# Changing a nanobody against a bacterial DUF4440 domain-containing protein

The surface this nanobody covers has two parts: a helix near the start of the target's chain, and a strand lying beside it. Both mix charged side chains with hydrophobic ones. The target is a bacterial DUF4440 domain-containing protein.

Target sequence: MDVALARALERVADGLAAMAVGNPGPYAACWADSADVTLFGAWGPIEKGHHAVTRTFEWVGSRFSDGELVPRYEVVDVSGDLAYTVGLEQGTVRTDDGEARPMTIRVTHVYRRIEDDWWLVHRHADFPPADQRRG

Starting nanobody: QVQLVESGGGLVQAGGTLKLSCAASGSISNIILEAWYRQAPGKQRELVASITAGGSAEYADSVKGRFTISKDNAENTLYLRMNSLKPEDTAVYYCKAFIESNGQLDFYWGQGTQVTVSS

Modelled complex:
Amino acid sequence: MDVALARALERVADGLAAMAVGNPGPYAACWADSADVTLFGAWGPIEKGHHAVTRTFEWVGSRFSDGELVPRYEVVDVSGDLAYTVGLEQGTVRTDDGEARPMTIRVTHVYRRIEDDWWLVHRHADFPPADQRRG
Amino acid sequence: QVQLVESGGGLVQAGGTLKLSCAASGSISNIILEAWYRQAPGKQRELVASITAGGSAEYADSVKGRFTISKDNAENTLYLRMNSLKPEDTAVYYCKAFIESNGQLDFYWGQGTQVTVSS
């Protein structure tokens, strides 16, 4: 695995851990400062551009008061200056001053290499439905 | 299942030296990145040092020049040599690793080892 990408994935994992306790800053800092970044979040509207995306992370962070959220990757793939990850974010979280409960988010992240560092440019995430059986 | 176990913590006087170890065990296909983190009372966990599979190391500014991260790939063991220790280095130290196991890539944490630096 590319060294710079491995370090970017570490920063994203640390950012998600901070988000889970109500601190969106470290995760937002992983995103490219570009008008072309996009977010299809599990919560909130579709967002385009760094400003809109980071404002949504401020809102998401405000919902978390305590918890843990850890990424797990099924795929980490690189092609030139583009990389993507496919996996889950899982943990036990407390939202909106409620009870702690398990949370699983299905996540695709897309990264672009800019000046030898890797930056998030897209997130697509959703909550899996309760029934996951196939037939 | 992958497990990380730290050892080597303890009480030391300011200016002293400690060497921490972190042994990795279980179903390990590949170790991508390894790191030491620390958490002082009432503070967030912070990165101290990290090292890649190829041996490239990075350090927090607060420990640069005093701490050395290293690893033994044959023993799946990560080390942190801490020289010129200060009371501000007092914390629980955790190892963290980004590991491929059974076709998945996950971050794993140890349980932590206490380092206390007295003045």

All structures and binding outcomes here come from computation, not from measurement. Residues are numbered sequentially along each chain, without an antibody scheme.

The target's helix presents Arg7, Glu10 and Asp14 among Val3, Ala6, Leu9 and Ala13, and its strand contributes residues from Pro71 to Val76. Of the nanobody's three binding loops, CDR1 and CDR2 face the helix, while CDR3 spans helix and strand. Each variant is made from, and compared with, the best design so far, called the template.

Variant 1. N102G, in CDR3, has a positive predicted effect. Neither the binder's original Asn102 nor the new glycine keeps a lasting contact with the target, so contacts do not explain the gain. Glycine may let the loop turn more easily. This variant becomes the template.

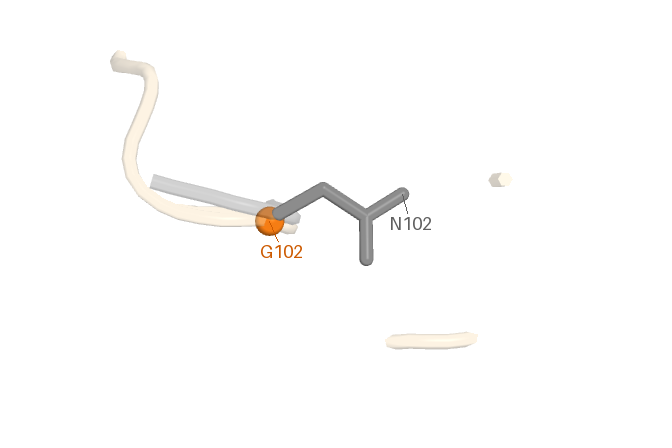
N102G, with no target residue near enough to draw; close-ups show the old side chain in gray, the new one in orange and target residues in blue. The close-ups each come from a single predicted structure, whose polar contacts are dashed; the text goes by what most predictions agree on, which may be fewer bonds.

Variant 2. With I32E, in CDR1, computed binding goes down. Glutamate rests against the target's Met1 as isoleucine does, though a charged group is probably a poorer partner for methionine. In CDR3, the binder's Leu105 also loses its packing against target Tyr73 and Val76. The change is not kept.

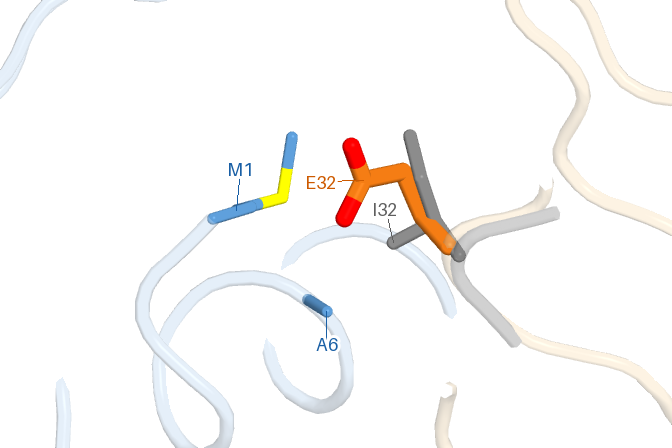
I32E beside the target's Met1 and Ala6.

Variant 3. G103Y, in CDR3, lowers computed binding. Glycine only grazes target Glu74, and the much larger tyrosine does no more than graze Tyr73 and Glu74. Next door, the binder's Gln104 stops leaning on target Arg72, suggesting that the added bulk disturbs the loop. Gly103 stays.

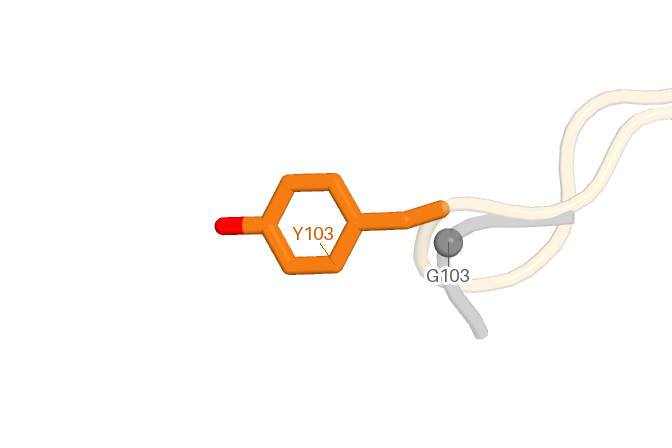
G103Y, with no target residue close enough to appear.

Variant 4. A57T, in CDR2, leaves computed binding about the same. Alanine and threonine both merely brush target Arg7. The binder's Leu33 picks up a contact with target Ala6, without evident benefit, and the template is unchanged.

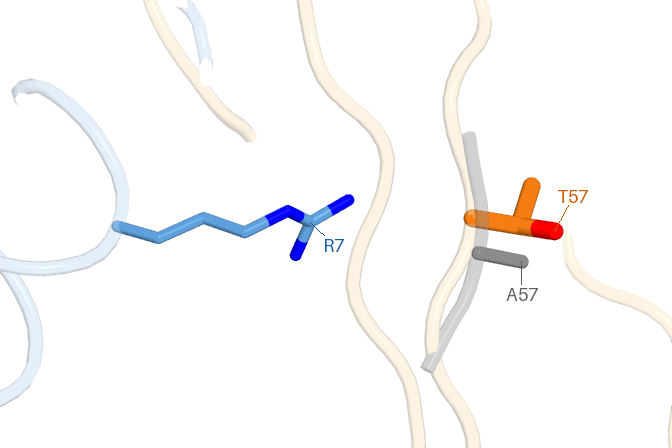
A57T next to the target's Arg7.

Variant 5. For I51Q, also in CDR2, the predicted effect is strongly negative. The binder's Ile51 hardly reaches target Arg7, yet with glutamine the nanobody cannot be placed reliably on the target. This position usually points into a nanobody's core, so a polar amide may unsettle the support beneath CDR2. Isoleucine is retained.

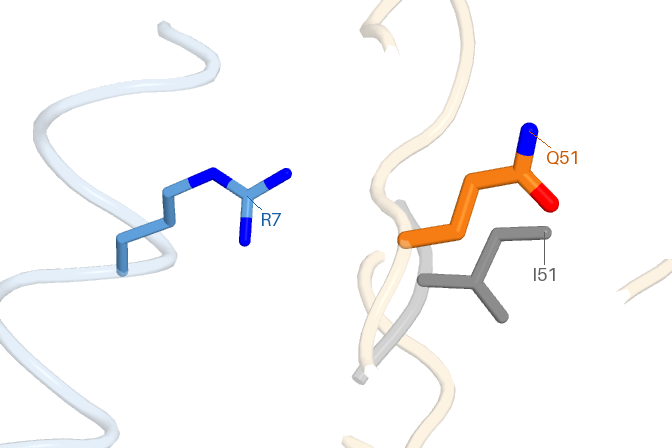
I51Q with the target's Arg7.

Variant 6. Computed binding falls sharply with F107V, in CDR3. In the template, the binder's Phe107 lies against target Glu10 and Ala13 on the helix and Pro71 on the strand, bridging the two halves of the site. Valine yields no trustworthy model of the complex. It is hydrophobic too, but probably too short to fill that space, and the template keeps Phe107.

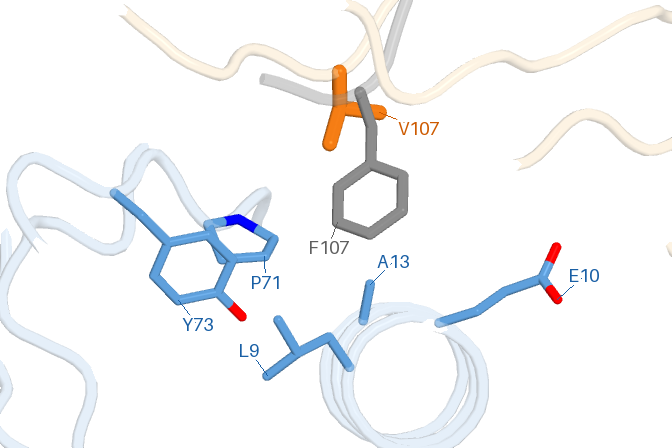
F107V laid onto the template's pose, among target Leu9, Glu10, Ala13, Pro71 and Tyr73.

Variant 7. Q104H, in CDR3, raises computed binding. Like glutamine, histidine sits against target Arg72 and hydrogen-bonds to Glu74, although it gives up the packing against Glu74. No new contact accounts for the gain; perhaps the stiffer ring holds its hydrogen-bonding group in place at less cost. His104 joins Gly102 in the template.

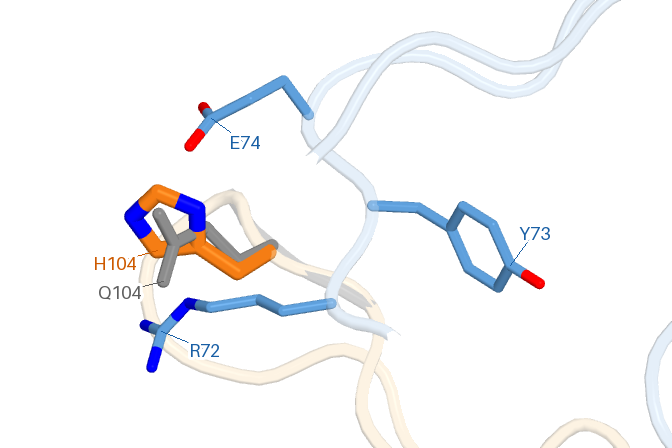
Q104H alongside the target's Arg72, Tyr73 and Glu74.

Variant 8. T52N and E58K in CDR2, together with L105E and F107I in CDR3, have a strongly negative predicted effect. In the template, binder Thr52 touches target Val3, and binder Glu58 forms a salt bridge with target Arg7. The binder's Leu105 covers target Tyr73 and Val76, with a backbone hydrogen bond to Tyr73, while its Phe107 spans helix and strand. The variant has no dependable binding position. Lysine facing arginine, a charge on a hydrophobic patch and the missing ring are all plausible causes, but none is isolated. All four changes are dropped.

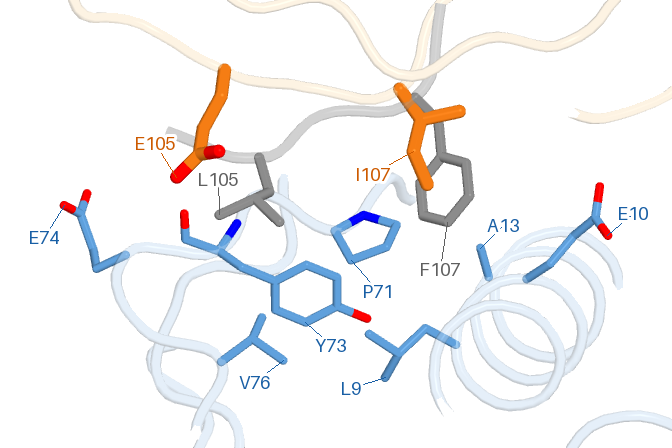
F107I and L105E laid onto the template's pose, with target residues including Glu10, Ala13, Pro71, Tyr73 and Val76.

Variant 9. F107W sends computed binding far down. Tryptophan is aromatic like phenylalanine, but the fit against target Glu10, Ala13 and Pro71 gives way to a complex too uncertain to read. Taken with the valine result, this suggests a space sized for a single ring. Phe107 remains.

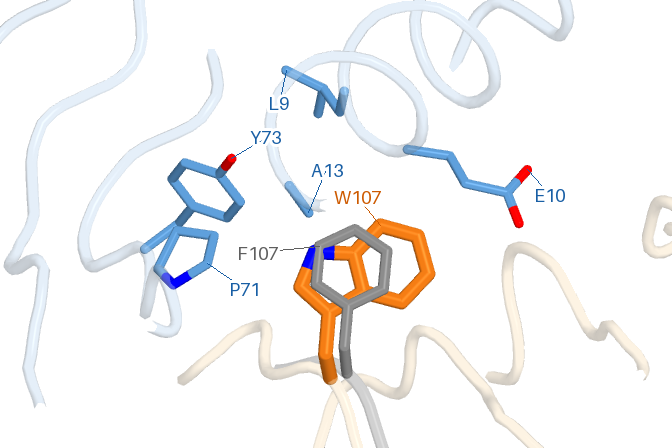
F107W among the target's Leu9, Glu10, Ala13, Pro71 and Tyr73.

Variant 10. The predicted effect of S50K, in CDR2, is large and negative. The binder's small Ser50 hydrogen-bonds to target Arg7, whereas lysine leaves no convincing bound arrangement. A long, positive side chain probably both crowds and repels the arginine. The template keeps serine.

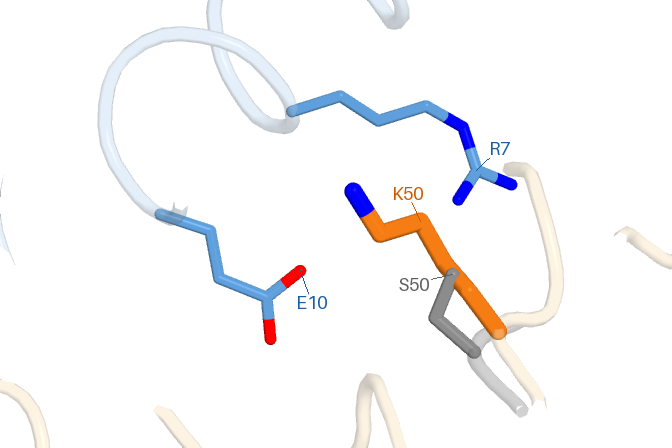
S50K laid onto the template's pose, near target Arg7 and Glu10.

Variant 11. G103R has a negative predicted effect. Arginine could in principle pair with target Glu74, which glycine just reaches, but it only skims Tyr73 and Glu74 and forms no salt bridge. With tyrosine and arginine both doing worse, the loop probably benefits from glycine's small size or backbone freedom. Gly103 is again retained.

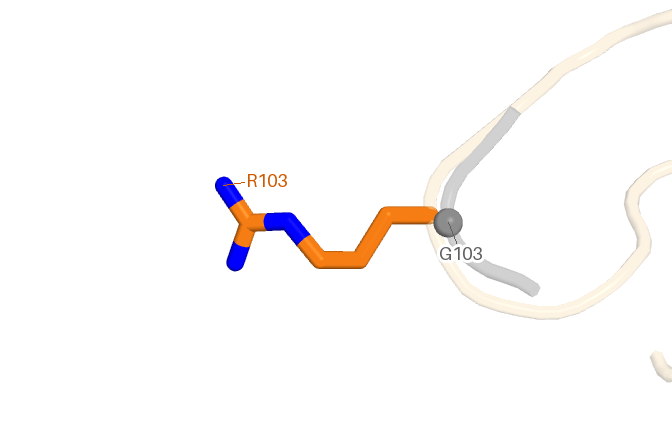
G103R, with no target residue within drawing distance.

Variant 12. With F107Q, computed binding drops steeply. Glutamine touches target Val70 in place of Glu10, Ala13 and Pro71. The binder's Phe98 loses target Met1 and Tyr73, and its Leu105 loses Val76. New contacts from binder Leu33 to target Ala6 and from binder Phe98 to target Glu10 do not compensate. The phenyl ring seems to help seat its neighbours, and it stays in the template.

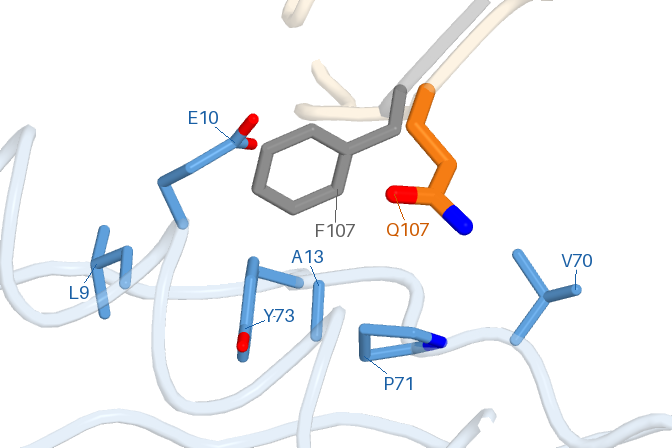
F107Q with the target's Leu9, Glu10, Ala13, Val70, Pro71 and Tyr73.

Variant 13. Combining A35N in CDR1, S50Q and E58D in CDR2, and H104Q in CDR3 lowers computed binding greatly. In the template, binder Ala35 lies just within reach of target Glu10, binder Ser50 and Glu58 hold target Arg7, and binder His104 meets target Arg72 and Glu74. The variant's placement is unreliable. H104Q undoes an earlier gain, larger residues at 35 and 50 may crowd the helix, and aspartate may fall short of the arginine, but their shares cannot be separated. None is kept.

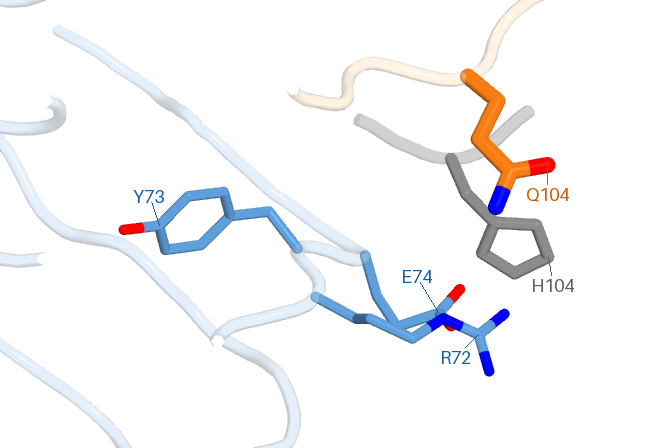
H104Q beside the target's Arg72, Tyr73 and Glu74.

Variant 14. Computed binding goes down with D106R, a charge reversal in CDR3. The binder's Asp106 lies along target Arg72 and forms a salt bridge with it. Arginine keeps the packing but loses the bridge, and the like charges probably repel. An added contact between binder Phe107 and target Leu9 does not make up for this, so Asp106 stays.

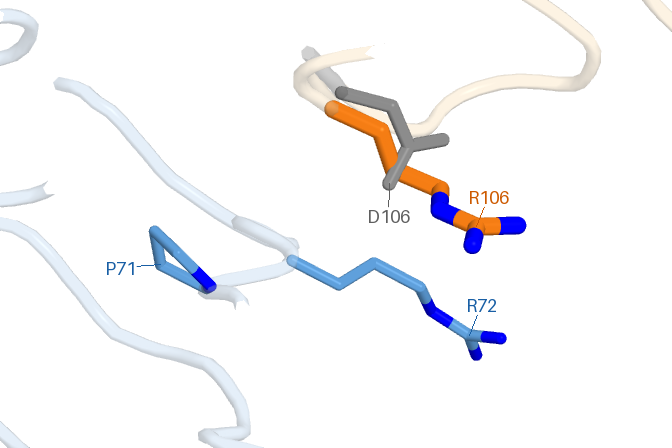
D106R near the target's Pro71 and Arg72.

Variant 15. I51L is about neutral for predicted binding. The faint contact with target Arg7 disappears, while binder Leu33 gains packing on target Ala6 and binder Ser56 gains a hydrogen bond to Arg7. That leucine is tolerated where glutamine is not fits a hydrophobic, structural role for this position. The template keeps Ile51.

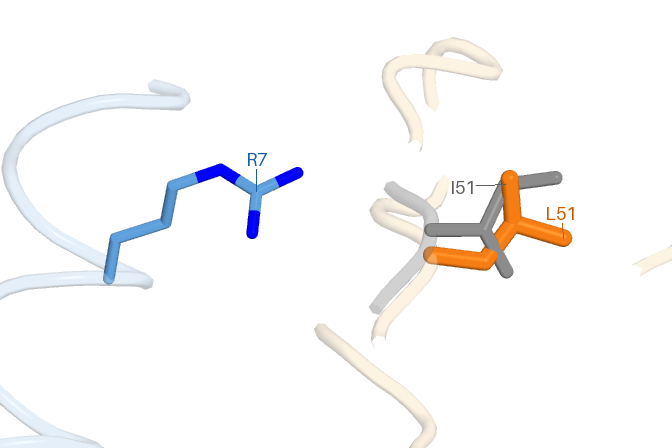
I51L with the target's Arg7.

Variant 16. L33V, in CDR1, has a strongly negative predicted effect. The binder's Leu33 rests on target Arg7 and Glu10, whereas valine touches only Ala6. Charged residues have hydrocarbon stems that make useful packing surfaces, and valine, one carbon smaller, apparently cannot reach these. Leucine is retained.

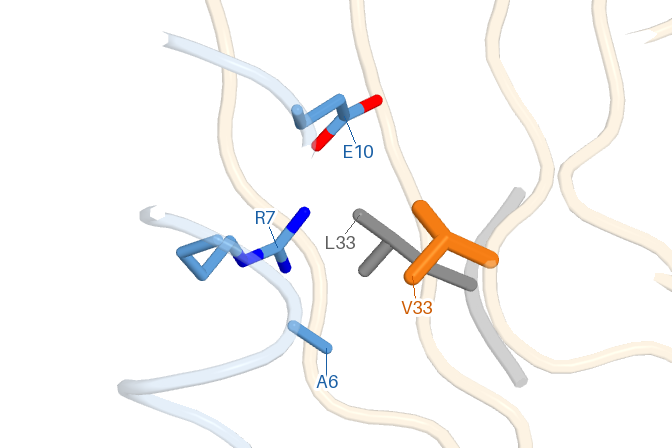
L33V facing the target's Ala6, Arg7 and Glu10.

Variant 17. Computed binding goes up with G54D, in CDR2. Glycine has no persistent contact with the target, but aspartate settles against Val3, and the binder's Thr52 now reaches target Arg7 as well. No salt bridge appears, so fuller coverage of the start of the helix is the likelier explanation. Asp54 enters the template.

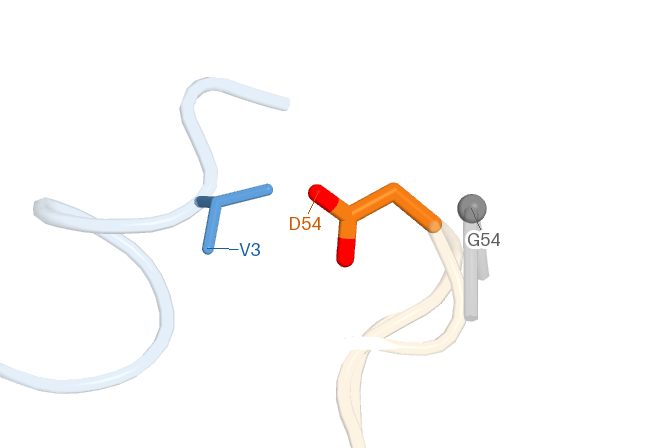
G54D next to the target's Val3.

Variant 18. I32E in CDR1, A57P in CDR2, and F98L and E100W in CDR3 together have a positive predicted effect. The binder's Trp100 lies against target Val76, where Glu100 has no stable contact, and binder Leu105 lets go of that valine. The binder's Leu98 keeps phenylalanine's contact with target Leu9 but not those with Met1 and Tyr73. Its Glu32 still touches target Met1, and its Pro57, like alanine, only brushes Arg7. The tryptophan is a tempting explanation, but no change can be credited alone. I32E is unfavourable by itself in variant 2 and may simply be carried by the others. All four are kept.

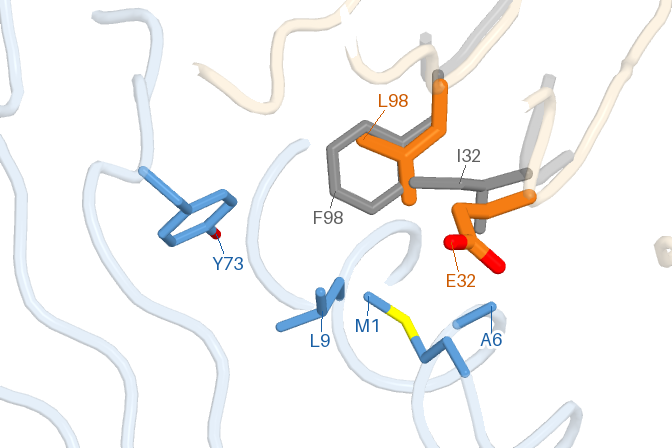
F98L and I32E with the target's Met1, Ala6, Leu9 and Tyr73.

Variant 18 is the best design overall, carrying I32E, G54D, A57P, F98L, E100W, N102G and Q104H. Its computed binding is far better than that of the starting nanobody, and its interface is modelled with confidence.

Final sequence: QVQLVESGGGLVQAGGTLKLSCAASGSISNIELEAWYRQAPGKQRELVASITADGSPEYADSVKGRFTISKDNAENTLYLRMNSLKPEDTAVYYCKALIWSGGHLDFYWGQGTQVTVSS

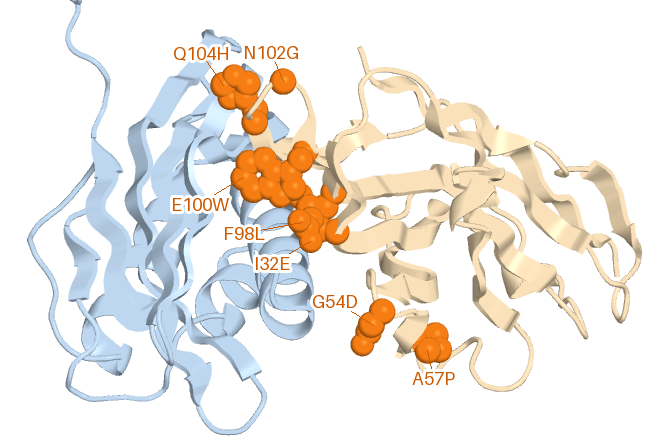
The whole final complex, with the target in pale blue, the binder in pale orange and the side chains that differ from the start as orange spheres.

Along the helix, the predictions favor a binder that surrounds target Arg7. Binder Leu33 and Thr52 pack against it, Ser56 offers a backbone hydrogen bond, and Glu58 supplies the opposite charge, while Asp54 extends the cover over target Val3. The binder's Tyr37 hydrogen-bonds to target Glu10 and Asp14, and its Lys96 pairs with Asp14, though neither binder position is varied here.

Between helix and strand, the predictions favor phenylalanine at binder position 107 over smaller, larger or polar replacements. Along the strand, they favor an acidic residue at 106 facing target Arg72 and histidine at 104 facing Glu74. The best design also sets hydrophobic Leu105 and Trp100 against target Tyr73 and Val76. Behind these contacts, glycines suit binder positions 102 and 103, and a hydrophobic residue suits 51. The predictions argue against shortening Leu33, replacing Phe107, adding bulk at 103, making 51 polar, or placing positive charges opposite the target's Arg7 and Arg72.